Q: The target is a pentapeptide repeat-containing protein from Alphaproteobacteria, possibly just one domain of it: MTTNEMDRILQQHGEWLHSGNGGARAILIDADLRGLDLRAADLRNADLRGANLSDTDLSSANLSGANLSQANLYGSNLESALLTEADLSEADLRRANLSGTDLSHVEAWRANLKGSRVDPADLHTLLGCEMP
The starting design is this minibinder: GLSEEELEKIKFRLEIFADLSQSDDPEYLKEQMEAFQEYLPKLGELLKDVPESNKIKIAYEKISEFVAEYLESGGDSDFDFDFDFDFDFDQ

Modelled complex:
Amino acid sequence: MTTNEMDRILQQHGEWLHSGNGGARAILIDADLRGLDLRAADLRNADLRGANLSDTDLSSANLSGANLSQANLYGSNLESALLTEADLSEADLRRANLSGTDLSHVEAWRANLKGSRVDPADLHTLLGCEMP
Amino acid sequence: GLSEEELEKIKFRLEIFADLSQSDDPEYLKEQMEAFQEYLPKLGELLKDVPESNKIKIAYEKISEFVAEYLESGGDSDFDFDFDFDFDFDQ
């Protein structure tokens, strides 16, 4: 996916978030988003199931309520991202940077966190995840 | 006794420990071990009636021993965390 295509999707998504009657929710199921600069992107409630976000800079992005189940987040930078109520079930988070993230009410059942960085204060949230 | 589902939840929690302990940052690793030490007694209570031969209980006991020894050493960088220990819970 090109930067211009993603910018259009994010603009439509922002309009959708504002009114619900304008724009269009970002539906990025299985999308190849590698190499995009998504810093501070507003992706609240976006559908990112199975998306390839490997090595993507998502620092400070708002992913609250986003569906990231089975997404590839290998080596991604999620530093200071908002992930409240996000679904990370079965996501590949190997080597991801989750420092400073808000993981409140996240679903992370069977996520692969090998080599990732998670703030110790958020450990209890991850350990409390239930099977779907 | 514990159901299969309850054992799977415990297995997942031990996998989180193994995943996050692959850090090469000593300060991060120390903070993670302190957080795990607070959590481990809850898992121990759940596993108290599980047979000692159960792979999940064996992994719990090895992790619990490692965390205690790591913290008693003050996080000594020469303390060898056996990261090659593969928590292979596949049958």
Where do they meet?

A: Mainly along the target's C-terminal stretch. A loop from A108 to V118 offers exposed backbone and the positive R110, K114 and R117. A helix then presents the nonpolar P120, L123, L126 and L127, followed by a tail ending at P132. The binder lays its first two helices against this surface. All structures and binding changes here are computed, not measured in a lab.

Q: The first candidate mutates the binder with E5N/L20F. Is predicted binding stronger or weaker?

A: Weaker, so the starting design remains the baseline, the best so far. In helix 1, E5 only grazes target M131, while L20 rests against target V118. A phenyl ring may be too bulky there, but the model cannot place this candidate reliably, and neither mutation is isolated.

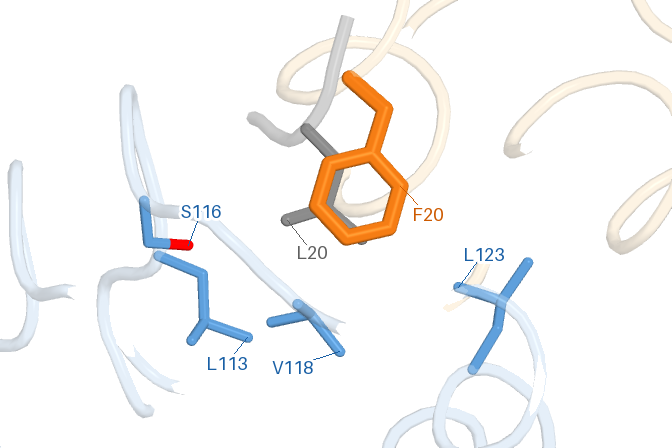
L20F near target L113, V118 and L123, with the old side chain gray, the new one orange and target residues blue. Only one of the repeated predictions is pictured each time, with dashes for its possible hydrogen bonds; some don't hold up in repeat predictions, and the text doesn't count them.

Q: Does I16T make a better or a worse binder?

A: A worse one, by prediction. I16, in helix 1, nestles among target L113, L126 and L127. No dependable complex emerges with threonine, which is smaller and polar and probably covers those leucines poorly.

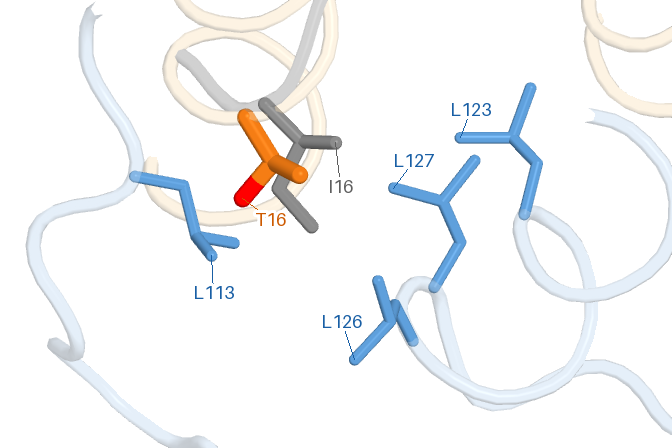
I16T among target L113, L123, L126 and L127.

Q: Does F12V/L20W strengthen binding?

A: No, predicted binding gets far weaker, and the binder's placement becomes uncertain. F12, in helix 1, lies across target A108, W109 and R110. Valine would give up that broad aromatic surface, while tryptophan could crowd target V118. Either or both may be responsible.

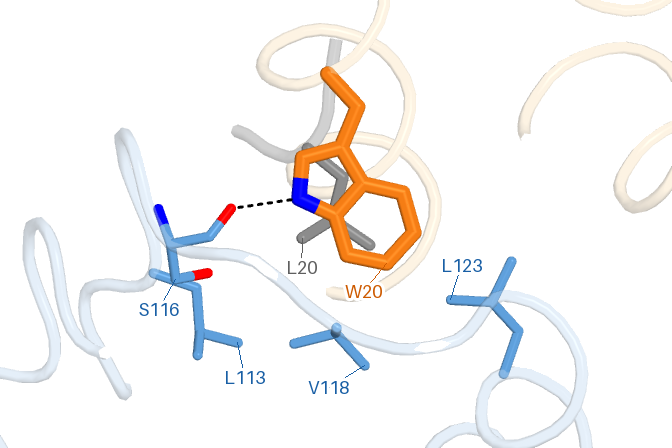
L20W beside target L113, V118 and L123.

Q: Stronger or weaker with E5Q/E8K?

A: Weaker in the model, with no trustworthy arrangement. Both glutamates sit early in helix 1 and skim target M131, with E8 also brushing W109. The pair makes this end more positive, but such light contacts don't explain the loss.

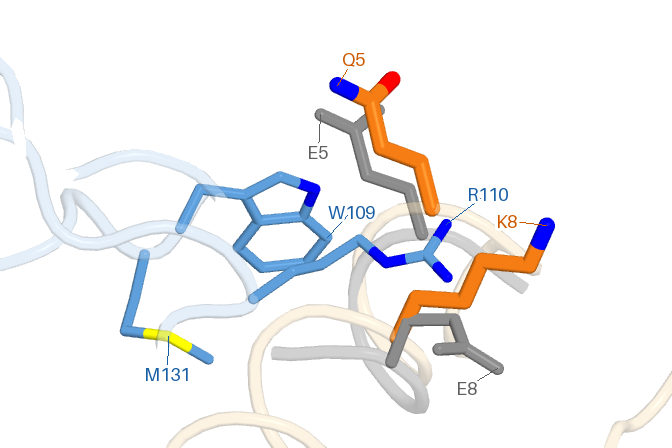
E5Q/E8K near target W109, R110 and M131.

Q: Is the binder better or worse with D25F/Y39R?

A: Predicted to be worse. D25, in the loop between the helices, forms a salt bridge with target R117, and Y39 in helix 2 leans on target L127. The new contacts are uncertain, but phenylalanine cannot pair with a charge, and arginine seems a poor partner for leucine.

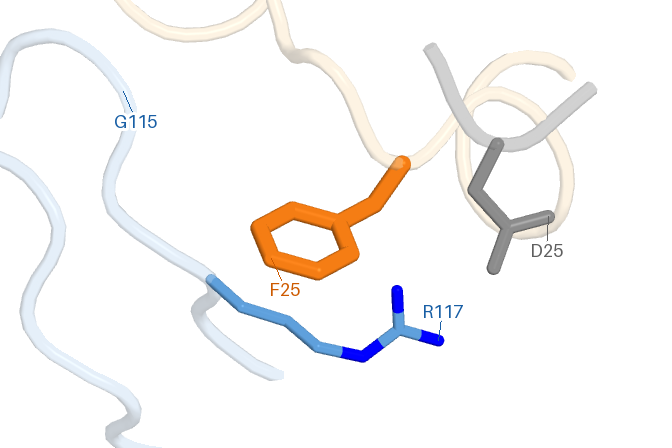
D25F near target G115 and R117, with the candidate overlaid on the earlier design's pose.

Q: Does E15K/Q22E improve binding?

A: Yes, predicted binding strengthens, and this becomes the baseline. In helix 1, E15 has no lasting contact, whereas K15 just reaches target A111 and N112. Position 22 stays against target K114, now with a complementary charge, though no salt bridge appears. The credit can't be divided.

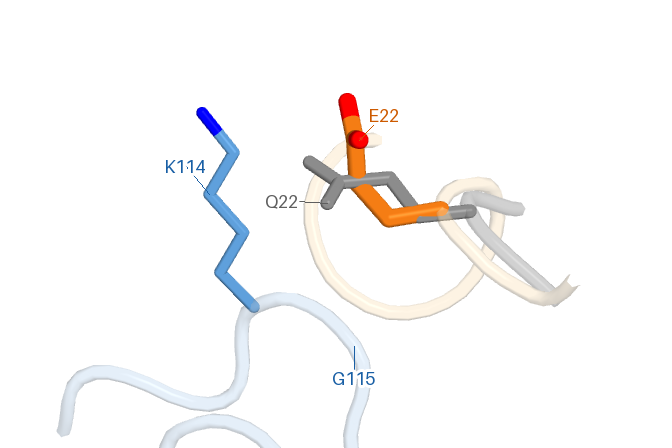
Q22E next to target K114 and G115.

Q: Which word fits R13I/D19I, stronger or weaker?

A: Far weaker, the prediction says, with no settled binding position. In helix 1, R13 hydrogen-bonds to the backbone of target L127 and G128. D19 bonds to the backbone of target L113, touches K114 and pairs its own backbone with G115. Isoleucine side chains cannot hydrogen-bond, which may leave target backbone groups unsatisfied.

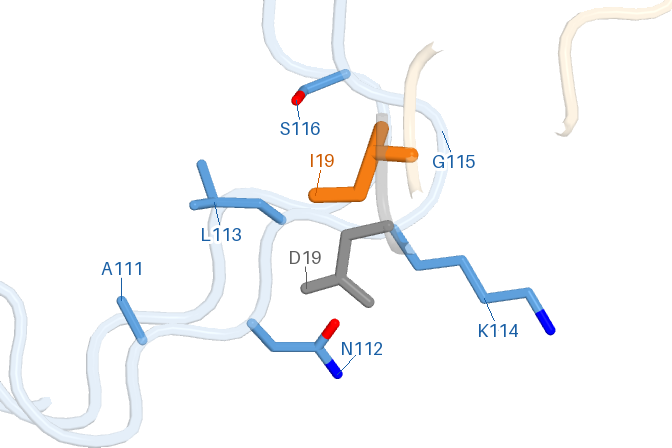
D19I against the target loop from A111 to S116.

Q: Does R13E give a better or a worse binder?

A: Neither; it is predicted to stay comparable, and the baseline keeps R13. Glutamate loses the backbone hydrogen bonds but still lies against target L127, while binder Y39 loses touch with C129. Those bonds therefore look dispensable. That casts suspicion on D19I in the previous candidate, although isoleucine at 13 could also hurt.

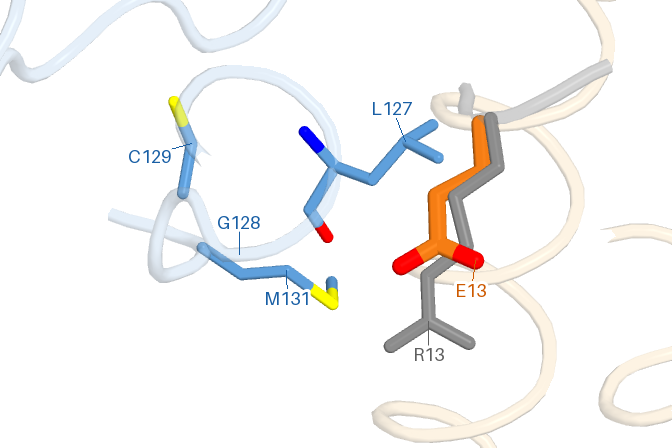
R13E beside target L127, G128 and C129.

Q: Does K42Q strengthen binding?

A: Yes, in the model, and it is carried forward. In helix 2, K42 touches target P132, whereas Q42 settles against C129 and E130 and hydrogen-bonds to the E130 backbone. Binder E38 and Y39 also gain contact with P132, and Y39 with L123. The shorter, neutral amide seems to let the target's tail sit closer.

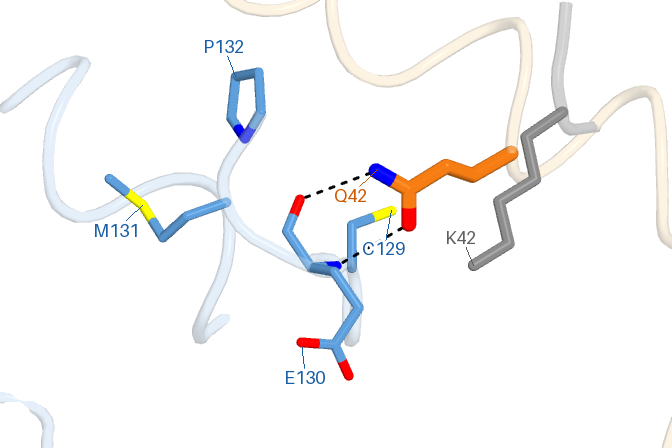
K42Q along the target tail, C129 to P132.

Q: Is binding stronger or weaker with Y39I/Q42H?

A: Weaker, as computed. Isoleucine at 39 keeps target L123, H124 and L127 but loses the tyrosine's reach to C129 and P132. H42 makes no persistent contact, and binder E38 lets go of P132. Releasing the target's tail probably accounts for the drop.

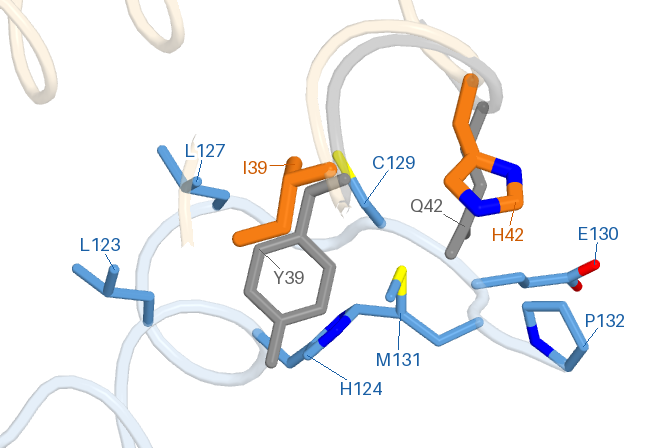
Y39I/Q42H near target L123, H124, L127 and C129 to P132.

Q: Better or worse with Q32I/F36I?

A: Better by prediction, so both join the baseline. In helix 2, I32 gives up glutamine's hydrogen bond to the target V118 backbone but stays on P120. I36 only grazes target L123, where phenylalanine met both L123 and L127. Binder R13 and Y39 gain hydrogen bonds to the backbone of G128 and H124 respectively, while Q42 and L43 lose packing against the tail. The helix may seat differently, but these mixed changes don't clearly explain the gain.

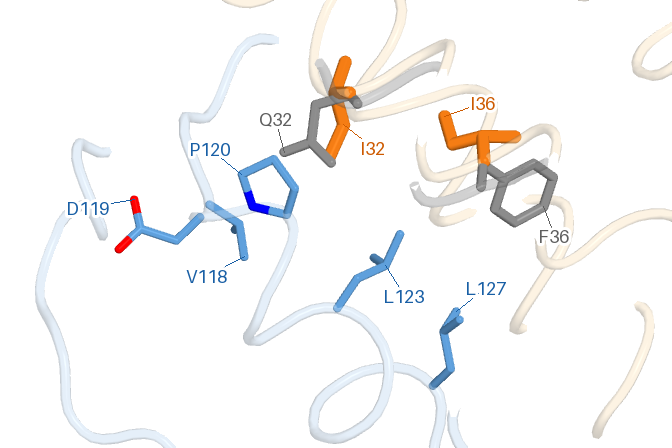
Q32I/F36I facing target V118, P120, L123 and L127.

Q: Does I16N/D25M make binding stronger?

A: No, it is predicted to be far weaker. N16 keeps target L113 and hydrogen-bonds to the L126 backbone, but loses the packing against L126 and L127. M25 touches target R117 without a salt bridge. Despite a few new contacts elsewhere, binder F12 loses A108 and Y39 its bond to H124. As with threonine, a polar residue at 16 seems ill suited, though D25M may share the blame.

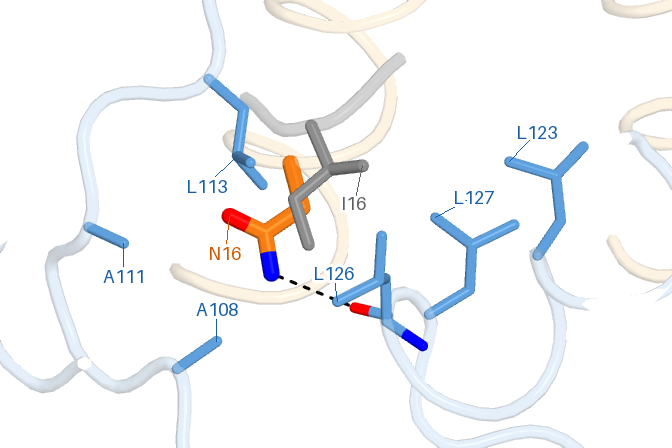
I16N among target L113, L123, L126 and L127.

Q: Stronger or weaker for D24S/I36L?

A: Modelled binding is weaker. The loop residue D24 loses its faint contact with target R95, and position 36 loses L123. Binder I32 picks up L123, but E8 leaves W109, and the R13–G128 and Y39–H124 hydrogen bonds disappear. Small local changes may be shifting the wider fit.

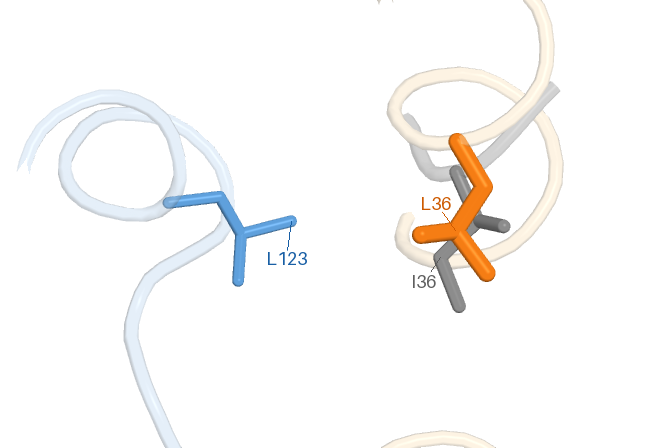
I36L near target L123.

Q: Does E31T/E38N make the binder better or worse?

A: Neither; the prediction is comparable, and the baseline stays. In helix 2, T31 sits more firmly on target P120 than glutamate does, and N38 keeps the contact with P132. These proline contacts apparently need no negative charge.

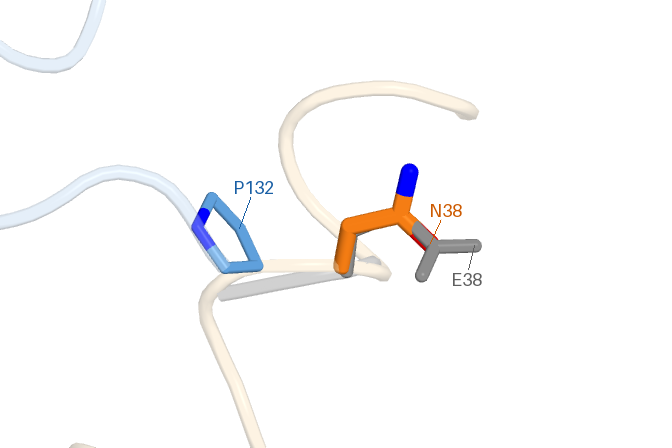
E38N beside target P132.

Q: Does E8K/E38K strengthen binding?

A: Yes, it is predicted to, and both mutations are kept. The lysines retain the glutamates' partners, target W109 for position 8 and P132 for 38. Binder F12 gains L127, and D24 forms a salt bridge with R95. Lysine can suit an aromatic face, but E8K also appears in the weaker E5Q/E8K candidate, so the partner mutation or the changed baseline may matter.

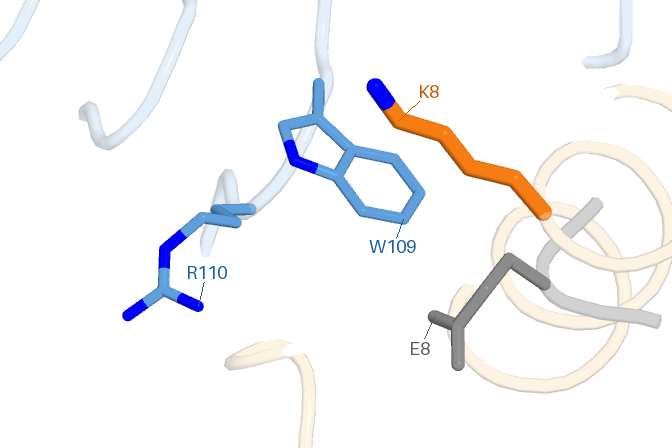
E8K near target W109 and R110.

Q: Is S23H/F66Y stronger or weaker?

A: Neither; about equal in the model, so it isn't kept. In the loop, S23 has no regular partner, while H23 touches target G115 and S116 and hydrogen-bonds to their backbone. The backbone bond with G115 moves from binder D19 to E22. Position 66, in helix 3, stays out of contact. The extra contacts bring no evident benefit.

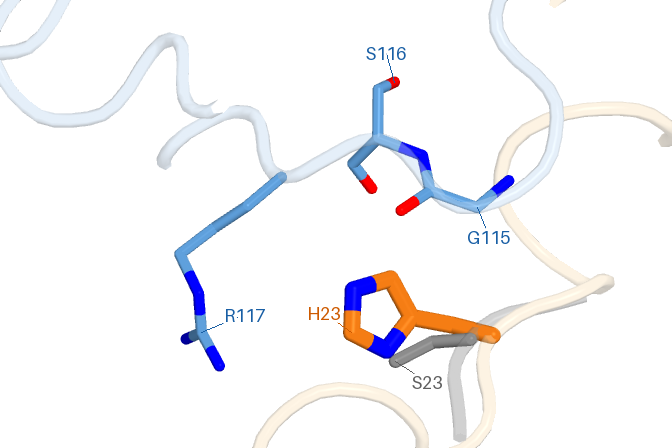
S23H beside target G115, S116 and R117.

Q: Which design is best overall?

A: The one carrying E8K/E15K/Q22E/Q32I/F36I/E38K/K42Q, predicted to bind far better than the start, with a confidently modelled interface: GLSEEELKKIKFRLKIFADLSESDDPEYLKEIMEAIQKYLPQLGELLKDVPESNKIKIAYEKISEFVAEYLESGGDSDFDFDFDFDFDFDQ

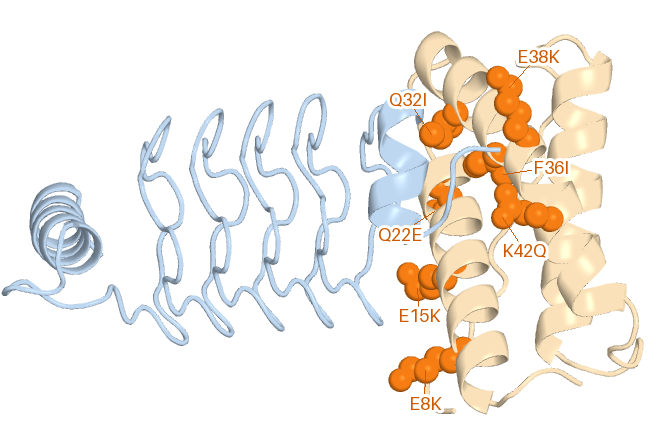
The final complex, with the target pale blue, the binder pale orange and side chains that differ from the start as orange spheres.

Q: What does this target want from a binder?

A: The predictions favor a nonpolar center, with binder I16 among target L113, L126 and L127, F12 across A108, W109 and L127, L20 and Y28 on V118, and I32 on P120. Y39 supplies a long aromatic side chain spanning the target's helix and tail. Glutamine is favored over lysine at 42, although its tail contacts don't persist in the final model.

Around that center, they favor polar partners for the target's loops: D19 and K15 for exposed backbone, and acidic E22, D24, D25 and D90 near K114, R95, R117 and R110 respectively. Positions 13, 31 and 38 appear more tolerant.

They disfavor a polar residue at 16, which threonine shows on its own. On the less certain evidence of paired mutations, also avoid bulky rings at 20, a small side chain at 12, nonpolar replacements for D19 or D25, and trading away the tyrosine at 39.